Substitutions in a nanobody modelled against a plant lipid-transfer protein

The target is a non-specific lipid-transfer protein from Amborella trichopoda: MENIGPCVNYLVIKNGTGTPSTDCCTGVKNLKGMANTTENRRAICNCLENEAAKIPQIDPQAVKMLPEKCRVTLGFPISLNTTCSSIQ

The starting binder is a 122-residue nanobody: QVQLVESGGGVVQAGGSLRLSCAASGSISKIILMAWYRQAPGNVRRLVAAIDWSDGATNYEDSVRGRFTISRDNAENTVSLQMNSLKPEDTAIYYCNVYGWDRVAGDFIASWGQGTQVTVSS

Structure prediction before any mutation:
């Protein structure tokens, strides 16, 4: 998913500490703009889980806190452990 | 197609040193990071060291911090791992990893080398 690919170095190298890059946070803001329906929010969730599966040992808490670190109110949770069909 | 070519593994006595090298080529572009992972028998693949491809920031597993040094050559898309003061518990298959844009897939991908064996004898 091209919107959050720039977040991967923050998640892997910084382990969720400090501030994500401008490119990463722009991607998170773009995801917020796309999350206007339940169907879209579920699709974003599935995409994030598939992307995270590509990189071992990404901390699920770091992913969950990413919107807050970017100062974005996303309106639904993101986590590697979320059942995407349960998102409303 | 993304290709990763690892080299530098082998057998070494405890306290010795090895240097691993890995070059990325093919359809990979816009590399975000490169990394070394390792897998001992019966265990999952775990991060050893990673390096930010743009600014050179690094992250190390605690057990290798101070002994291993990851470095990059952006012109050659090559990551290296200098492993000093090797211990028997460092014995594993070491895998090179790249995360970046794959021009063929049209998406960010993680790609892996075939692995190189490092064996540290006591």
């Amino acid at each position: 998913m091209e919107n959050i690919g720039p977040c991967v170095n923050y998640l892997v190298i910084k382990n969720g500490t400090g501030t994500p890059s401008t490119d990463c946070c722009t991607g998170v803001k773009n995801l917020k703009g796309m999350a206007n329906t339940t169907e879209n929010r579920r699709a974003i969730c599935n995409c994030l889980e598939n992307e995270a599966a590509k990189i071992p040992q990404i901390d699920p808490q770091a992913v969950k806190m990413l919107p807050e670190k970017c100062r974005v109110t996303l309106g639904f949770p993101i986590s590697l452990n979320t059942t995407c069909s349960s998102i409303q | 197609q993304v290709q990763l070519v690892e080299s530098g593994g082998g057998v070494v006595q405890a306290g010795g040193s090895l240097r691993l090298s890995c070059a990325a080529s093919g359809s990979i572009s816009k590399i975000i990071l490169m990394a070394w992972y390792r897998q001992a028998p019966g265990n999952v693949r775990r991060l050893v060291a990673a390096i930010d491809w743009s600014d050179g920031a690094t992250n190390y597993e605690d057990s290798v911090r101070g002994r291993f040094t990851i470095s990059r050559d952006n012109a050659e898309n090559t990551v290296s791992l200098q492993m000093n003061s090797l211990k028997p518990e460092d014995t594993a298959i070491y895998y090179c990893n790249v995360y970046g844009w794959d021009r063929v897939a049209g998406d960010f991908i993680a790609s892996w080398g075939q692995g190189t064996q490092v064996t540290v004898s006591s």

The site spans the target's N-terminal Met1 and Glu2, a helical face running from Gly5 to Ile13, and a patch from Glu51 to Gln57. All three CDRs and several framework residues contact it. Numbering is sequential along each chain, not by an antibody scheme, and residues belong to the nanobody unless assigned to the target. Every structure and outcome here is computed, with nothing measured at the bench. Each mutant is built from and compared with the best so far, called the working design.

Mutant 1. With p.Ile32Gln, p.Ile51Trp, p.Tyr99Leu and p.Phe108Trp, the modelled interaction gets much weaker. No reliable binding arrangement emerges. In CDR3, Tyr99 had lain against target Gly5, Val8 and Ile55 and hydrogen-bonded to target Glu51, while Phe108 covered target Glu2, Gly5 and Pro6. Altering both rings may be costly, but four simultaneous changes obscure the cause.

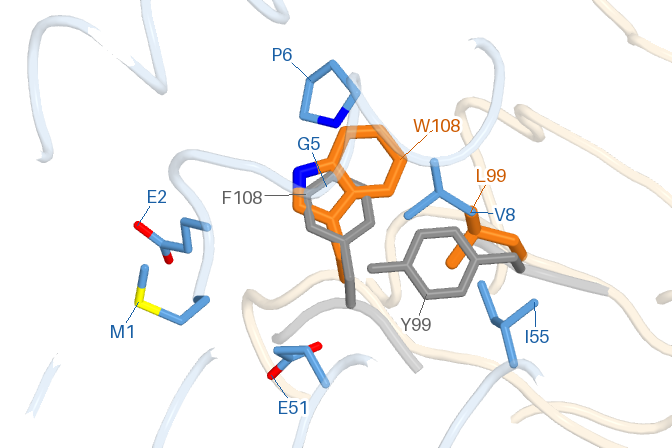
p.Phe108Trp and p.Tyr99Leu near target Gly5, Pro6, Val8 and Glu51, with old side chains gray, new ones orange and target residues blue. Only one of the repeated predictions is pictured each time, with dashes for its possible hydrogen bonds; the discussion ignores those that don't recur across predictions.

Mutant 2. The CDR3 set p.Trp101Tyr, p.Asp107Arg, p.Phe108Leu and p.Ala110Val underperforms in silico. Arg107 touches target Glu2 but gives up aspartate's salt bridge to target Lys54 and hydrogen bond to the target's Met1 backbone. Leu108 retains only target Gly5, and Tyr101 makes no lasting contact, suggesting that the loop covers too little surface.

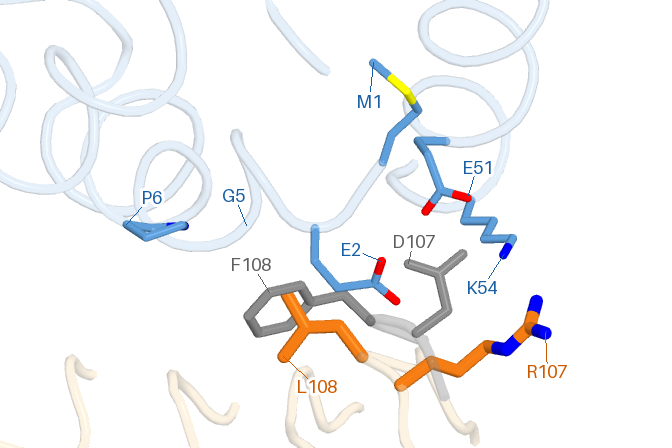
p.Phe108Leu and p.Asp107Arg near target Met1, Glu2, Gly5 and Lys54.

Mutant 3. Pairing p.Ile32Tyr with p.Ala57Gly weakens the modelled interaction. In CDR1, residue 32 trades target Asn9 for target Gly5 and Pro6, while Phe108 loses that proline. Gly57 in CDR2 gains a backbone hydrogen bond to target Asn9, though glycine's flexibility may offset the gain.

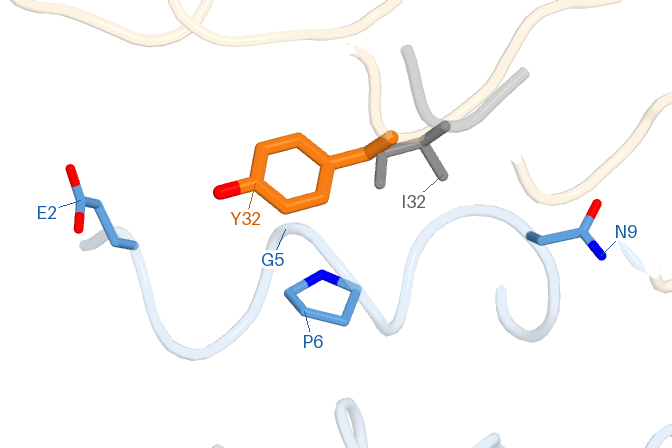
p.Ile32Tyr near target Glu2, Gly5, Pro6 and Asn9.

Mutant 4. Pairing p.Ile32Tyr with p.Leu33Val strengthens the modelled interaction, and this becomes the working design. Tyr32 spreads over target Gly5, Pro6 and Val8, where glycine's lack of a side chain leaves room for a ring. Residue 33 keeps target Val8 and exchanges target Asn9 and Val12 for Ile13. Asn59 gains a hydrogen bond to target Asn15, although framework bonds to target Pro56 and Gln57 disappear. Since Tyr32 also appears in mutant 3, its companion substitution evidently matters.

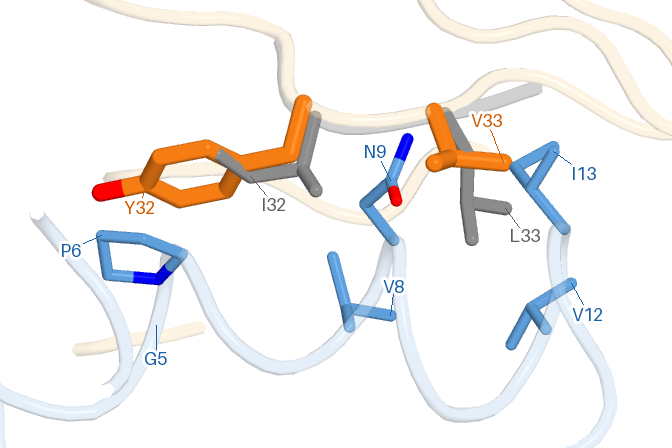
p.Leu33Val and p.Ile32Tyr near target Gly5, Pro6, Val8 and Ile13.

Mutant 5. Adding p.Lys30Arg and p.Ala57Gly gives a design that underperforms in silico. Residue 30 stays clear of the target, and residue 57 still only grazes target Ile13, so the contacts offer no explanation. Gly57 is shared with mutant 3, which casts suspicion on it.

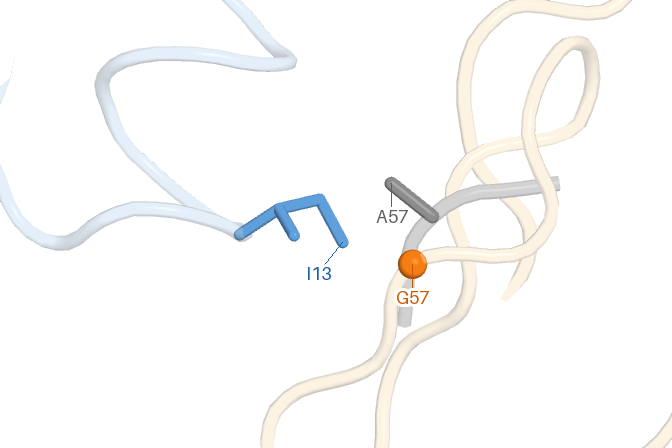
p.Ala57Gly beside target Ile13.

Mutant 6. After p.Gly106Lys and p.Phe108Thr, the modelled interaction is far weaker. Lys106 finds no stable partner. Thr108 hydrogen-bonds to target Glu51 and Lys54 but loses the ring's packing against target Gly5 and Val8. New polar bonds seem a poor replacement for that nonpolar cover.

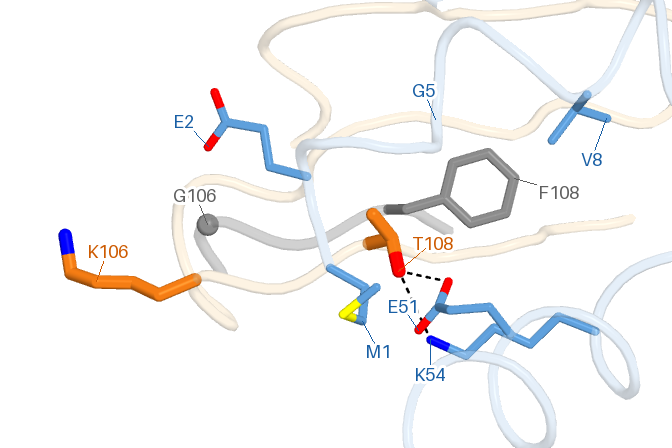
p.Phe108Thr and p.Gly106Lys near target Glu2, Gly5, Val8, Glu51 and Lys54.

Mutant 7. Together, p.Val33Glu, p.Asp52Val, p.Thr58Leu and p.Trp101Asn underperform badly in silico. The complex cannot be placed with confidence. Glu33 puts a charge where valine met target Val8 and Ile13, and Val52 cannot reproduce aspartate's hydrogen bond to target Asn9. Either mismatch could contribute.

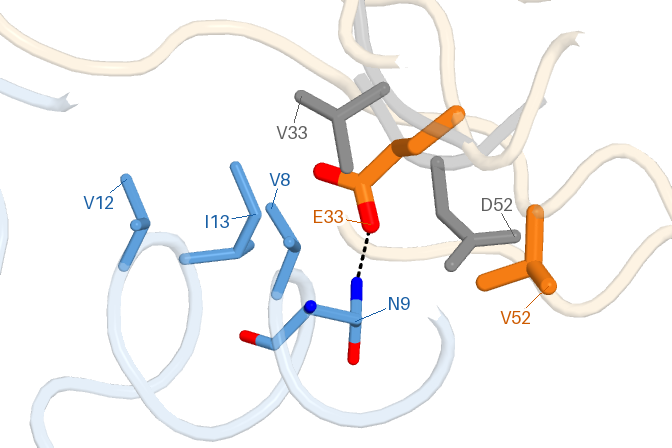
p.Val33Glu and p.Asp52Val near target Val8, Asn9, Val12 and Ile13.

Mutant 8. The mutant carrying p.Asp52Asn and p.Trp101Lys outperforms the working design in silico and replaces it. Asn52, similar in shape to aspartate, preserves the hydrogen bond to target Asn9. Lys101 drops tryptophan's contact with target Glu2, and Asp107 no longer sits close to the like-charged target Glu51. Reduced repulsion may help, but neither substitution can be credited alone.

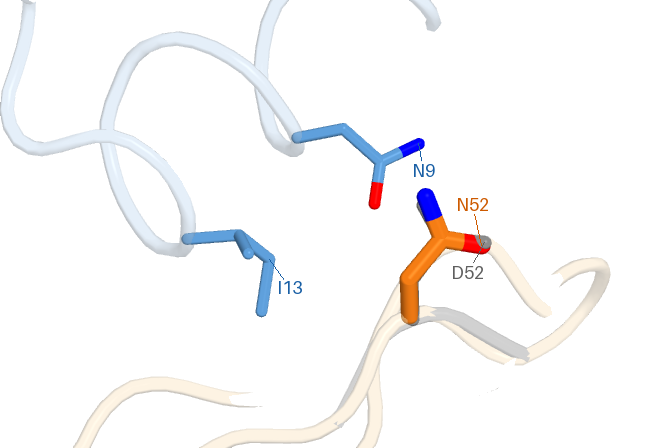
p.Asp52Asn near target Asn9 and Ile13.

Mutant 9. Introducing p.Gly100Ala and p.Phe108Thr makes the modelled interaction much weaker. Ala100 adds no contact, and Thr108 keeps only the backbone hydrogen bond to target Lys54. The nanobody shifts, separating Asn52 from target Asn9 and Val33 from target Ile13. As in mutant 6, losing the ring is the likely problem.

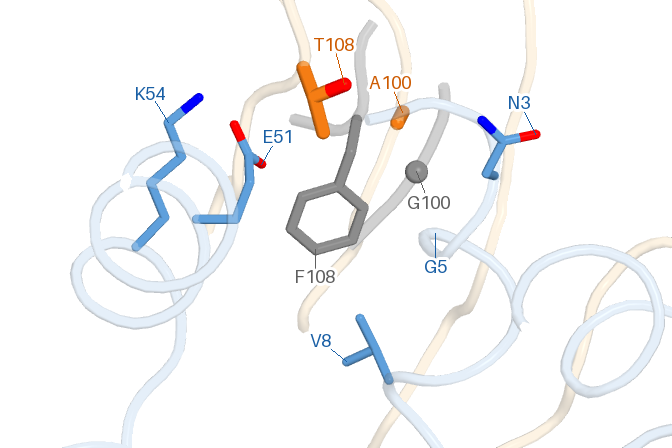
p.Phe108Thr and p.Gly100Ala near target Gly5, Val8, Glu51 and Lys54.

Mutant 10. With p.Ile51Phe and p.Asn52Lys in CDR2, the design underperforms by a wide margin in silico. No dependable complex is predicted. Ile51 had only brushed target Ile13, whereas Asn52 bonded to target Asn9. Lysine may be too long for that bond, and the bulkier Phe51 could disturb the loop.

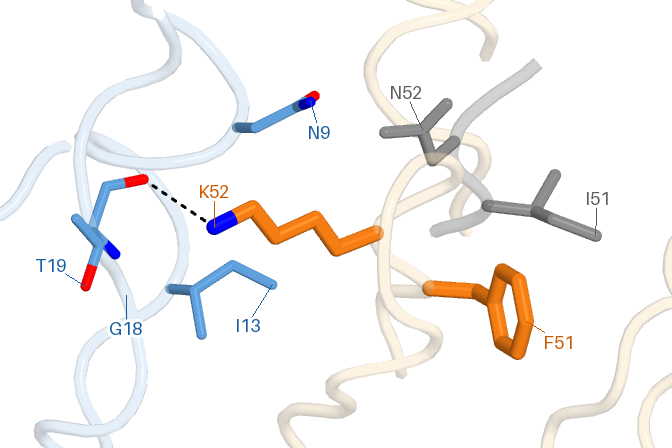
p.Asn52Lys and p.Ile51Phe near target Asn9 and Ile13.

Mutant 11. The substitutions p.Asn52Arg and p.Tyr99Trp sharply weaken the modelled interaction. Its geometry becomes uncertain. Arginine again replaces the short partner of target Asn9 with a long, positive one. Tryptophan stays aromatic but may not fit where Tyr99 rested on target Val8 and Ile55.

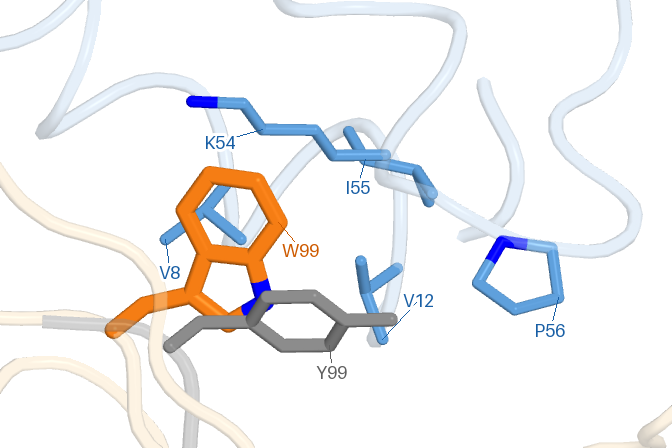
p.Tyr99Trp near target Val8, Val12 and Ile55.

Mutant 12. Combining p.Val33Phe with p.Ala50Ser leaves the modelled interaction weaker. Phe33 reaches target Val8 and Val12 but loses Ile13, and Ser50 gains a hydrogen bond to target Asn9. Meanwhile the nanobody moves, breaking the bonds from Asn52 to target Asn9 and from Asn59 to the target's Val12 backbone. Extra bulk may be displacing CDR2.

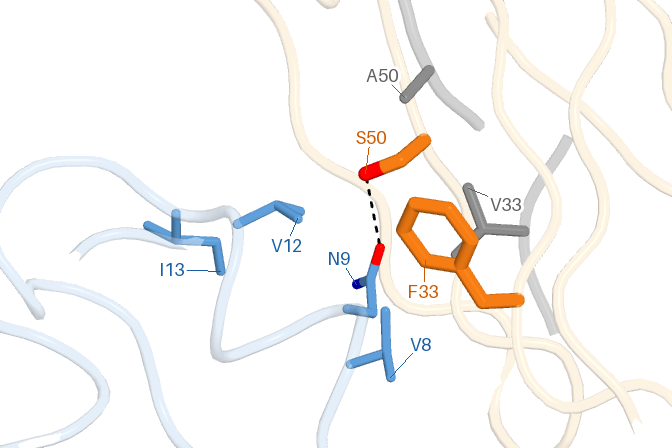
p.Val33Phe and p.Ala50Ser near target Val8, Asn9, Val12 and Ile13.

Mutant 13. The pair p.Asn59Thr and p.Tyr99Leu heavily underperforms in silico. No convincing docking remains. Asn59 had touched target Ile13 and hydrogen-bonded to target Asn15 and the Val12 backbone, which the shorter threonine may not reach. Leucine also lacks the flat face Tyr99 offered target Val8 and Ile55.

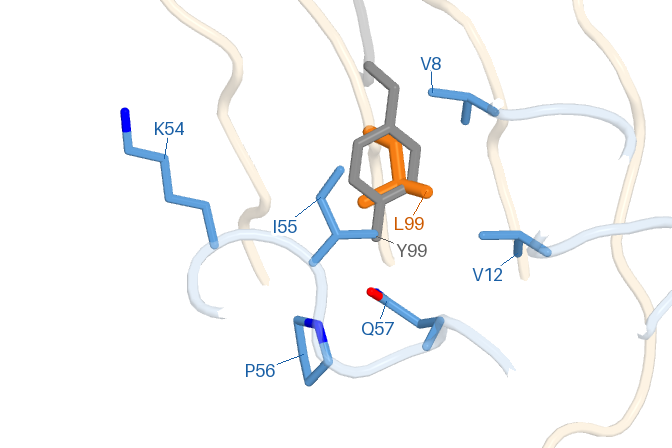
p.Tyr99Leu near target Val8, Val12 and Ile55.

Mutant 14. Under p.Tyr32Arg, p.Thr58Val, p.Tyr99Lys and p.Ala110Val, the modelled interaction gets far weaker. The binding mode is unresolved. Residues 58 and 110 had been marginal, but both tyrosines lay on nonpolar surface around target Val8, which probably suits flexible, charged side chains poorly.

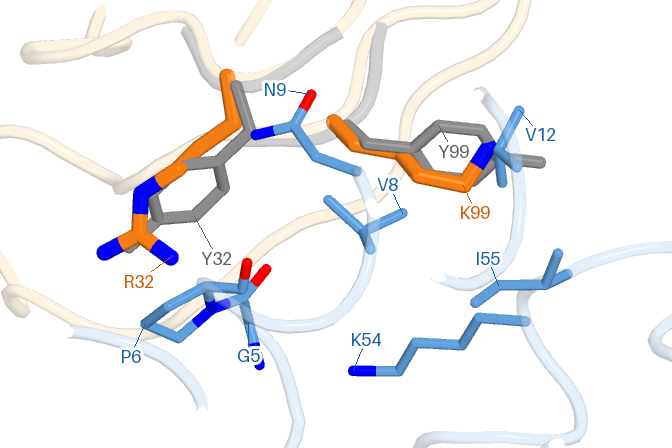
p.Tyr99Lys and p.Tyr32Arg, overlaid on the earlier design's pose, near target Gly5, Pro6, Val8 and Ile55.

Mutant 15. With p.Ile28Phe, p.Asn52Asp, p.Thr58Phe and p.Gly106Lys, the modelled interaction gets stronger, giving a new working design. The restored Asp52 still bonds to target Asn9. Phe28 makes no steady contact, while Phe58 and Lys106 only skim target Ile13 and Glu2, respectively. The gains appear elsewhere: Lys101 forms a salt bridge with target Glu2, Asp107 bonds to the target's Met1 backbone, and Val33 regains target Val8 as Tyr32 leaves it. The benefit may be indirect and cannot be assigned to one substitution.

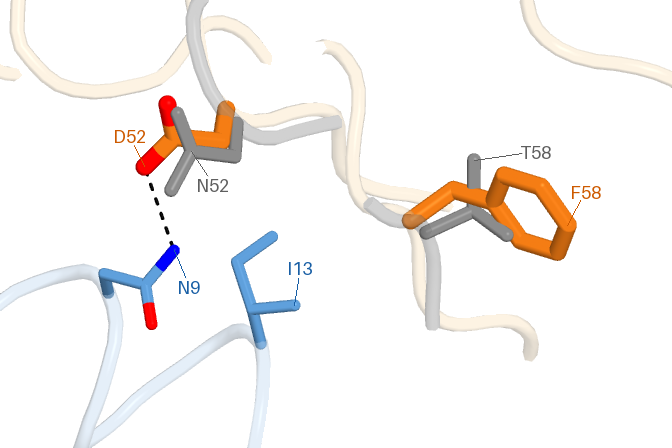
p.Asn52Asp and p.Thr58Phe near target Asn9 and Ile13.

Mutant 16. Making p.Tyr32Ile and p.Ala110Gln greatly weakens the modelled interaction. No trustworthy placement is found. Tyr32 had hydrogen-bonded to target Glu2 and covered target Gly5 and Pro6, while Ala110 sat against target Lys54. Isoleucine worked at 32 in the starting design, so either its surroundings now favor tyrosine or the larger Gln110 interferes.

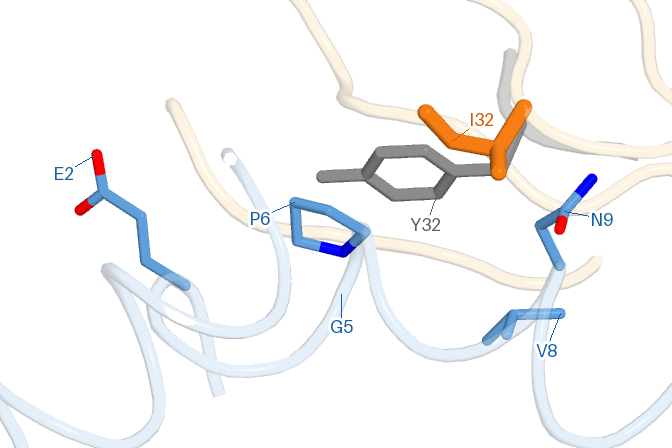
p.Tyr32Ile near target Glu2, Gly5, Pro6 and Asn9.

Mutant 17. The combination of p.Tyr32Phe and p.Ala50Ile underperforms severely in silico. Phe32 still covers target Gly5 and Pro6 but has no hydroxyl for target Glu2. Ile50 presses on target Val12, and the nanobody shifts, losing the bonds from Asp52 to target Asn9 and from Asn59 to the target's Val12 backbone. The resemblance to mutant 12 suggests crowding at 50, though the missing hydroxyl may also count.

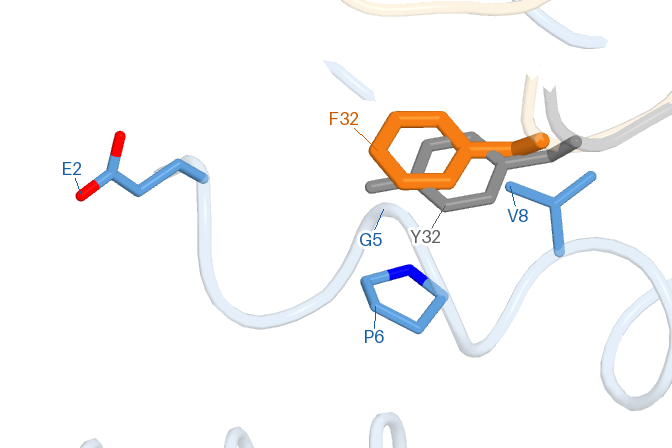
p.Tyr32Phe near target Glu2, Gly5, Pro6 and Val8.

Mutant 15 is the best design overall, with a confidently predicted interface and a modelled interaction far stronger than at the start. It carries p.Ile28Phe, p.Ile32Tyr, p.Leu33Val, p.Thr58Phe, p.Trp101Lys and p.Gly106Lys.

Its sequence is: QVQLVESGGGVVQAGGSLRLSCAASGSFSKIYVMAWYRQAPGNVRRLVAAIDWSDGAFNYEDSVRGRFTISRDNAENTVSLQMNSLKPEDTAIYYCNVYGKDRVAKDFIASWGQGTQVTVSS

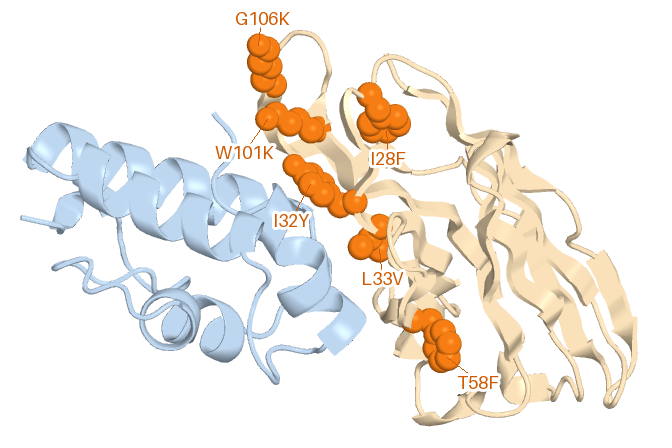
The whole final complex, with the target pale blue, the nanobody pale orange and side chains that differ from the start as orange spheres.

For this target, the predictions favor aromatic cover over its Gly5, Pro6, Val8 and Ile55, supplied by Tyr32, Tyr99 and Phe108, with a compact hydrophobic Val33 against target Val8 and Ile13. Polar partners surround this core: Asp or Asn at 52 for target Asn9, Asn59 for target Asn15 and the Val12 backbone, and Lys101 and the Tyr32 hydroxyl for target Glu2. Asp107 meets the target's Met1 backbone, and framework Tyr37 and Trp112 rest on target Pro56.

The predictions disfavor replacing Tyr99 or Phe108, charge at 32 or 33, long or nonpolar side chains at 52, larger residues at 50 or 110, and glycine at 57. Because substitutions always come in groups, these preferences are inferences, best supported where several mutants agree.